User: The target is a nucleotidyltransferase: MGSRAFGLATDGSDTDRRGVFAAPTPLFWRLDKPPTHVEGPAEEQFSWELERFCVLALRANPNILECLHSPLVEHADATGRALLELRGAFLSRHAHRTFVGYADGQRRKLEADVRRHGAPRGKHAMHLVRLLMSCRDLLRTGELRLDVSAHRERLLAVKHGELPWPEVESWMRRLRAEADDAAARTPLPPEPDTARVEDFLLAVRRASAAAEPPGGPPGGQPARR

The starting minibinder is: GDDDDDDLIEFIREQLEEMGEDGFMFLFLHFRDFADDDDEEDRALRRLAAEFLRRAERDGGRGLERLIDELIRRVREILRFFAELDRRRR

All structures and binding changes here come from computational prediction, not laboratory measurement.

The first candidate is R54E, in binder helix 3, where R54 has no steady target contact. What is the verdict?

Expert: Neutral, by prediction. E54 finds no lasting partner either, which probably explains why reversing the charge matters little.

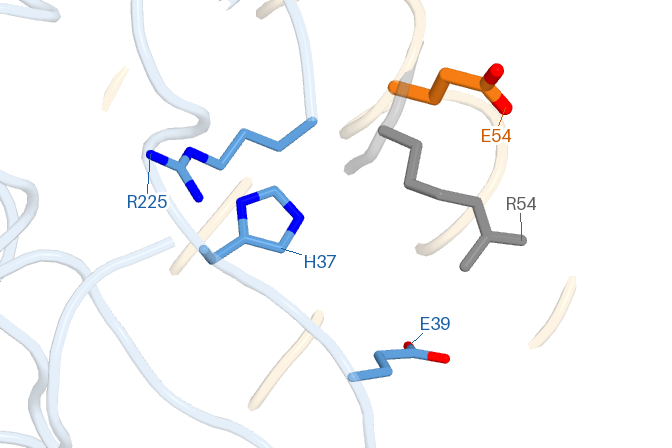
R54E near target H37, E39 and R225, with the old side chain gray, the new one orange and target residues blue. Here and below, any dashes link polar atoms that lie close in one sampled model; the text counts only contacts that most of the models share.

User: Binder loop residue D37 also lacks a steady contact. Say what D37N does to the interaction.

Expert: Nothing notable; the modelled interaction holds. N37 only grazes target E44, so the charge here seems dispensable.

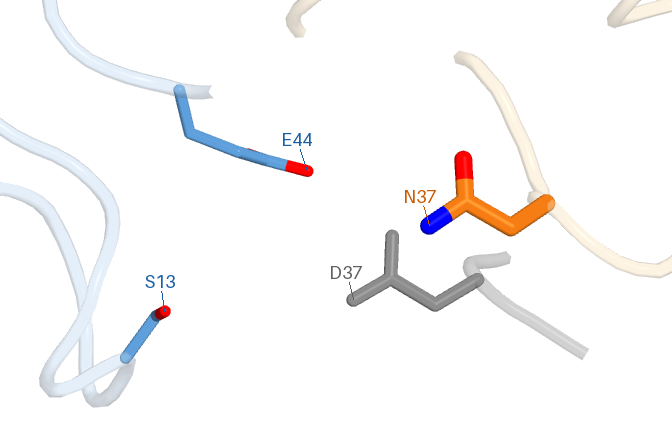
D37N beside target S13 and E44.

User: Back at the binder's unengaged R54, is R54W harmful or helpful?

Expert: Neither, the prediction suggests. W54 just brushes target H37, apparently burying little of its ring, while binder L8 gains contact with target K109. The start remains the best design so far.

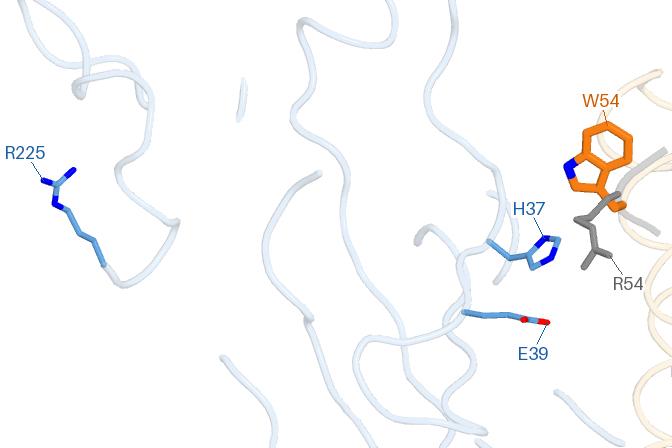
R54W near target H37, E39 and R225.

User: D5, in the binder's opening loop, has no consistent target partner. Does D5Y strengthen the hold?

Expert: Yes, predicted binding is far stronger. Y5 rests against target A112 and R116 and hydrogen-bonds to D113 and R116. Elsewhere, binder L8, R32 and D36 gain contacts with target K109, D16 and K123, respectively. Tyrosine probably anchors the loop by offering both a ring for packing and a hydroxyl for hydrogen bonding. D5Y is carried forward.

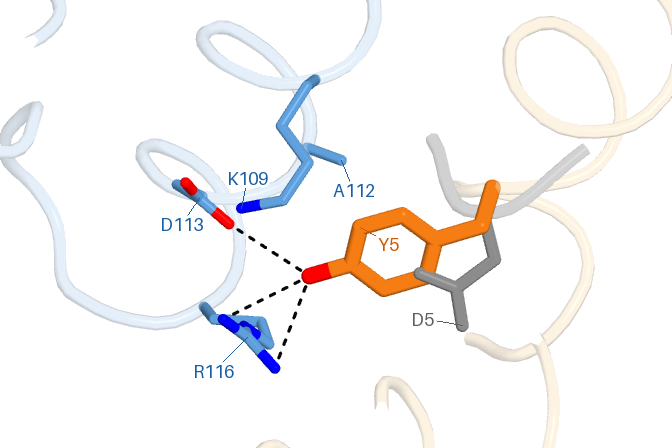
D5Y with target K109, A112, D113 and R116, the old binder overlaid on the new pose.

User: D7, in binder helix 1, lightly touches target R108. Verdict on D7P?

Expert: Strongly detrimental in the prediction. P7 packs against target R108, but binder Y5 loses its packing with target A112 and R116 and its bond to D113, despite new contacts elsewhere. Proline restricts the backbone and may pull the neighboring loop out of position.

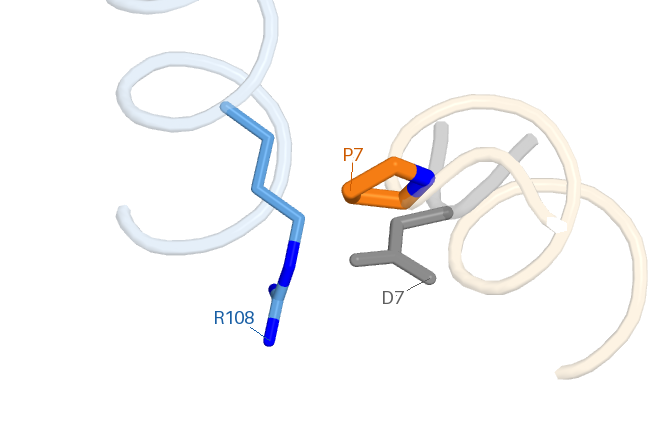
D7P beside target R108.

User: Binder loop residue D4 skims target A112 and R115. Say what D4E does.

Expert: The interaction is expected to hold about steady. E4 makes a backbone hydrogen bond with target R115 and leans on R116, but the longer acid brings no clear advantage, so D4 stays.

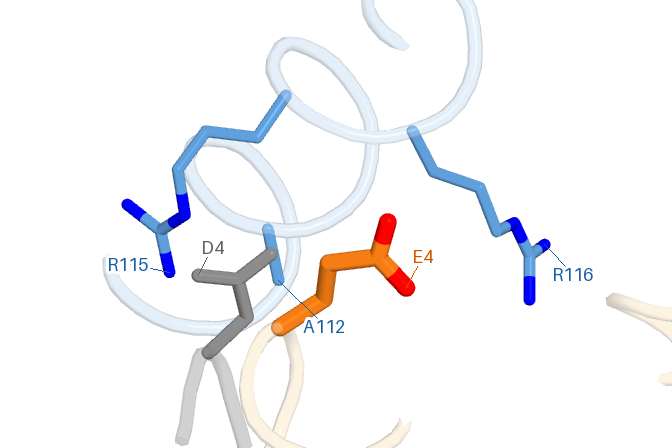
D4E with target A112, R115 and R116.

User: D22, in binder helix 2, forms salt bridges with target R52 and R59 and packs against L56 and R59. Is D22K harmful or helpful?

Expert: Neither, as computed. The salt bridges disappear, K22 lies against target R52 and V55, and the pose shifts. Binder Y5 loses contacts, while binder F11 gains target T98 and Y102. These may compensate, but the contacts do not clearly explain the tolerance. D22 is retained.

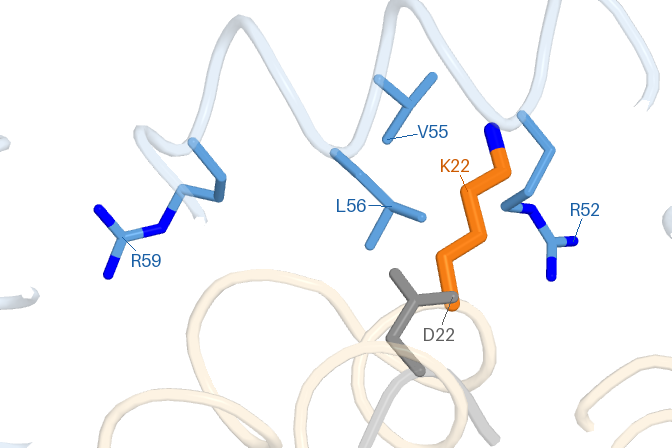
D22K among target R52, V55, L56 and R59.

User: A83, in binder helix 4, sits against target R116. Does A83K strengthen binding?

Expert: No, predicted binding stays roughly where it was. K83 still meets target R116, perhaps because its flexible chain can keep the positive charges apart. Binder L29 loses contact with target I64 at no evident cost.

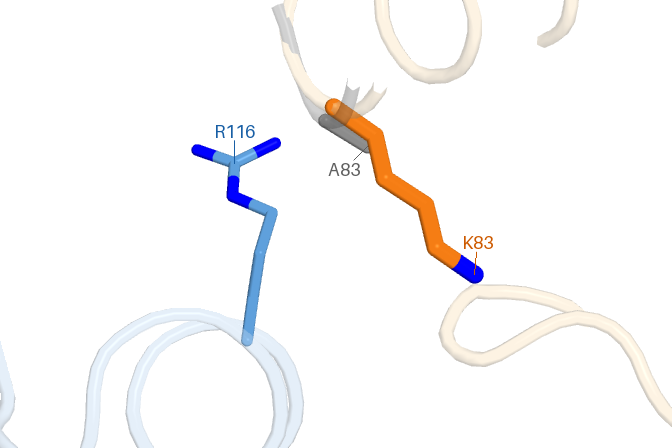
A83K beside target R116.

User: L8, in binder helix 1, packs against target K109. Verdict on L8Q?

Expert: Detrimental, by prediction. Q8 scarcely reaches target R108 and K109. Binder Y5 loses its bond to target D113, and binder D36 and A83 lose packing too. A polar amide is probably a poorer match than leucine for the hydrocarbon stem of target K109.

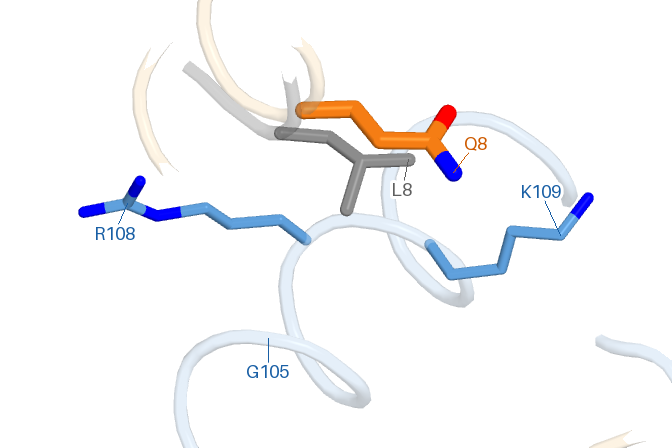
L8Q near target G105, R108 and K109.

User: Say what L8Y does, replacing that same leucine against target K109.

Expert: It tightens the modelled interaction. Y8 spreads across target G105, R108 and K109, and binder D7 gains a backbone hydrogen bond with target R108, although target R116 loses some contacts. The broad ring likely covers the helix surface that glycine leaves open. D5Y/L8Y becomes the best design so far.

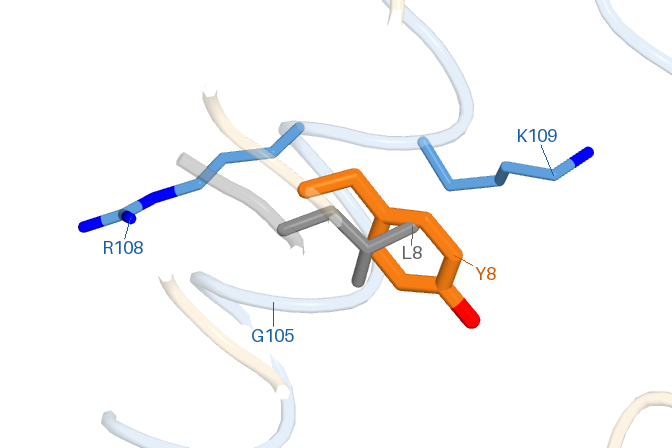
L8Y near target G105, R108 and K109.

User: With binder Y8 covering target G105, R108 and K109, is Y8D harmful or helpful?

Expert: Very harmful, the prediction suggests. D8 forms a salt bridge with target R108, but the pose moves and binder Y5 comes away from target K109 and A112. Charge pairing seems unable to replace the ring's packing.

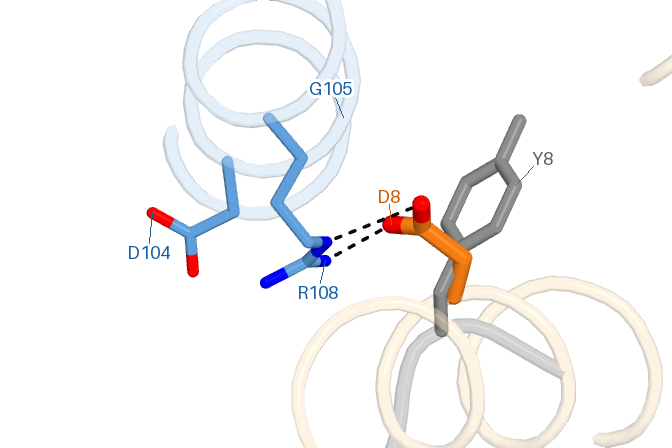
Y8D with target D104, G105 and R108, the old binder overlaid on the new pose.

User: F34, in binder helix 2, nestles among target Y102, Q106, H124 and H127, with a backbone hydrogen bond to H124. Does F34N strengthen the hold?

Expert: No, computed binding is about the same. N34 keeps the backbone bond and the packing with target H127, and hydrogen-bonds to Y102, Q106 and H127. These polar partners plausibly make up for the missing ring. F34 stays.

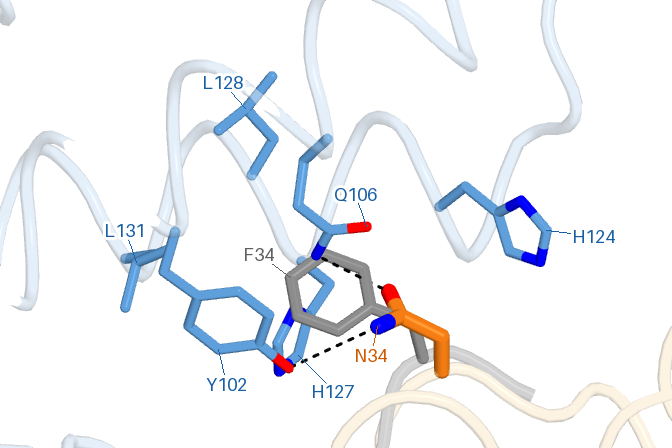
F34N among target Y102, Q106, H124 and H127.

User: F28, on the same binder helix, contacts target F46. Verdict on F28A?

Expert: Neutral, as modelled. A28 has no steady target contact, but binder R32 now lies against target F46 and may partly stand in for the ring. The substitution is not kept.

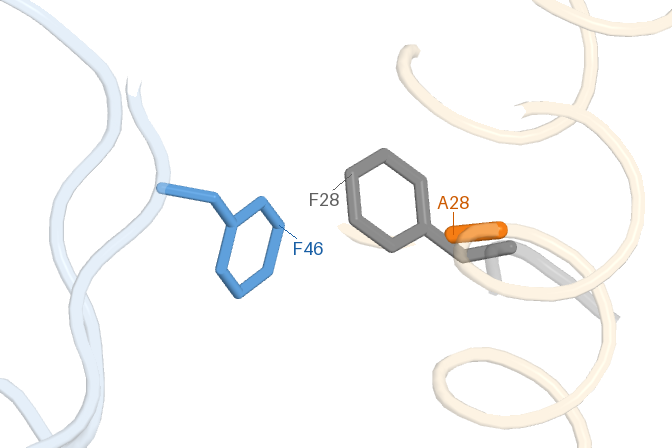
F28A beside target F46.

User: D42, in binder helix 3, hydrogen-bonds to target H124. Say what D42H does.

Expert: It loosens the predicted interaction. H42 only brushes target K109 and H124, and binder L29, F34 and A35 lose contacts, though hydrogen bonds appear elsewhere. A small acid probably suits this basic neighborhood better than a bulkier, mostly neutral ring.

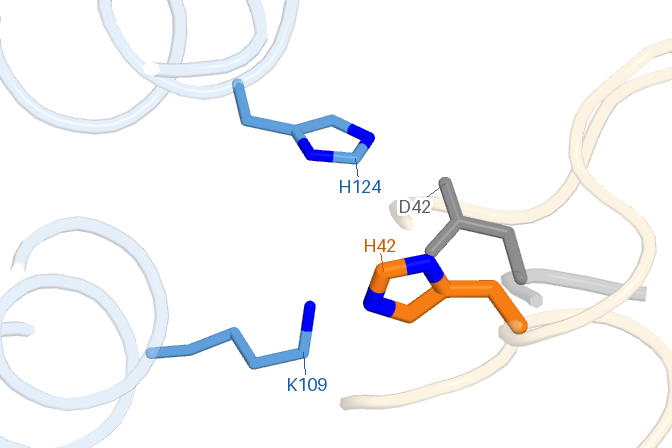
D42H near target K109 and H124.

User: F26, in binder helix 2, rests on target Y102. Is F26W harmful or helpful?

Expert: Neither, by prediction. W26 meets the same tyrosine, so the larger ring seems to add little. Binder D36 gains a salt bridge with target K123, while binder D7 and A35 lose contacts. F26 remains.

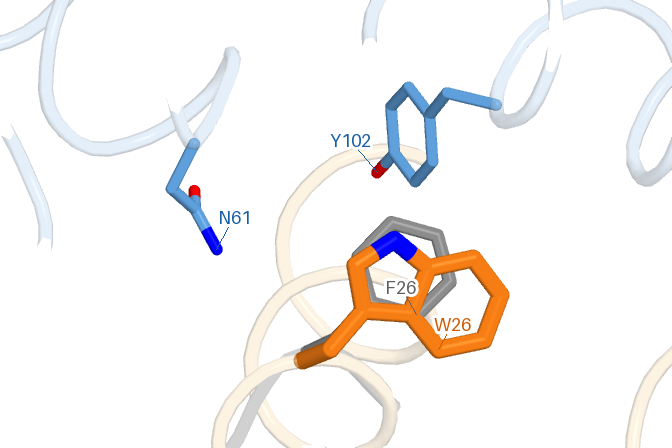
F26W with target N61 and Y102.

User: D86, in binder helix 4, leans on target H117. Does D86P strengthen binding?

Expert: No, expected binding hardly moves. P86 has no lasting target contact, and binder R87 takes over against target H117. Proline may be tolerated because little helix remains to disrupt so near the chain's end.

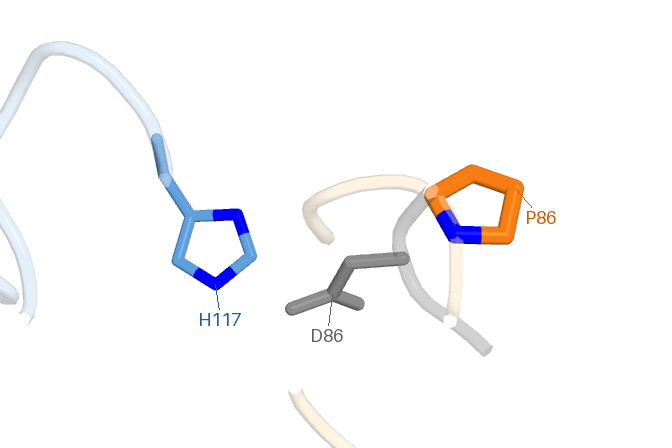
D86P beside target H117.

User: In the best design so far, loop residue Y5 packs against target K109 and A112 and hydrogen-bonds to D113. Verdict on Y5I?

Expert: Detrimental, as computed. I5 merely grazes target R116, and binder D4 and D7 lose their backbone hydrogen bonds with the target. Isoleucine lacks tyrosine's reach and hydroxyl, suggesting that hydrophobicity alone is insufficient here.

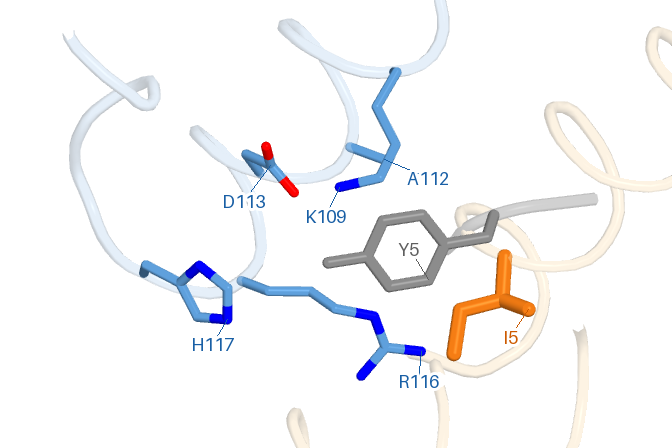
Y5I among target K109, A112, D113, R116 and H117.

User: F11, in binder helix 1, lies against target G105 and R108. Say what F11W does.

Expert: It greatly tightens the predicted interaction. W11 keeps those contacts, adds packing with target Y102 and hydrogen-bonds to the backbone of G101. The likely reason is that indole offers a wider face and an NH donor that phenylalanine lacks. F11W is carried forward.

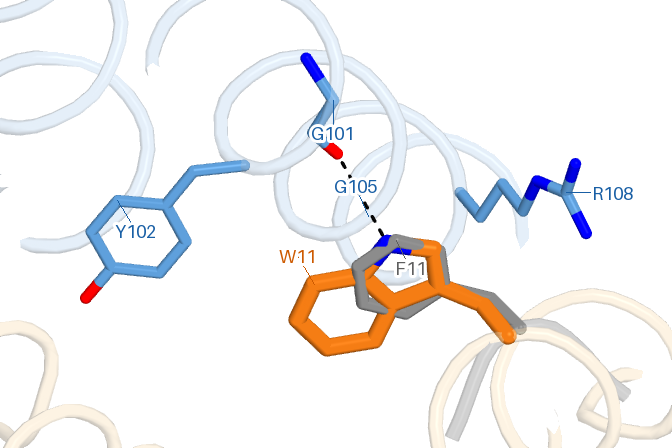
F11W with target G101, Y102, G105 and R108.

User: Which candidate is best overall?

Expert: D5Y/L8Y/F11W, whose confidently predicted interface ranks far above the start's: GDDDYDDYIEWIREQLEEMGEDGFMFLFLHFRDFADDDDEEDRALRRLAAEFLRRAERDGGRGLERLIDELIRRVREILRFFAELDRRRR

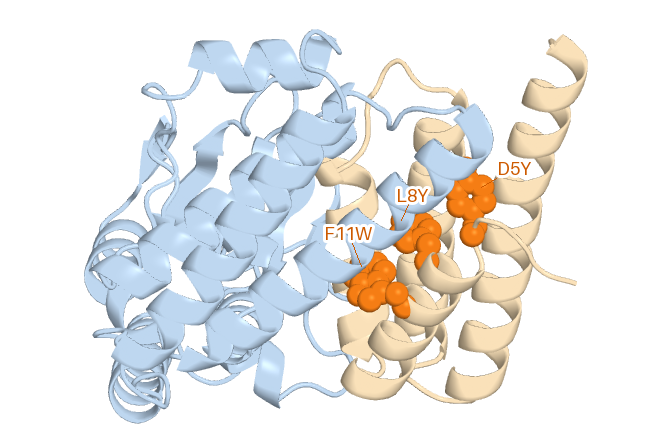
The final complex, with the target pale blue, the binder pale orange and side chains that differ from the start as orange spheres.

User: What does this target want from a binder?

Expert: The predictions favor aromatic side chains along the target's helical stretch from G101 to R116. At binder position 5, that means a tyrosine that both packs and hydrogen-bonds to target D113. Position 8 does best with a broad ring over target G105, R108 and K109, and position 11 with a tryptophan that reaches the backbone of target G101. At binder position 42, aspartate is preferred to histidine beside target H124.

Binder helix 2 supplies much of the remaining interface, yet tolerates the individual substitutions at 22, 26, 28 and 34. Its M25 and L29 pack against target W48, and its D33 pairs with target R18, but no candidate tests their importance. The substitutions at binder positions 4, 37, 54, 83 and 86 make little predicted difference.

The predictions argue against proline at binder position 7, isoleucine at 5, and glutamine or aspartate at 8. Although the target helix facing them is rich in arginine and lysine, it appears to reward close packing and well-placed hydrogen bonds more than opposite charge alone.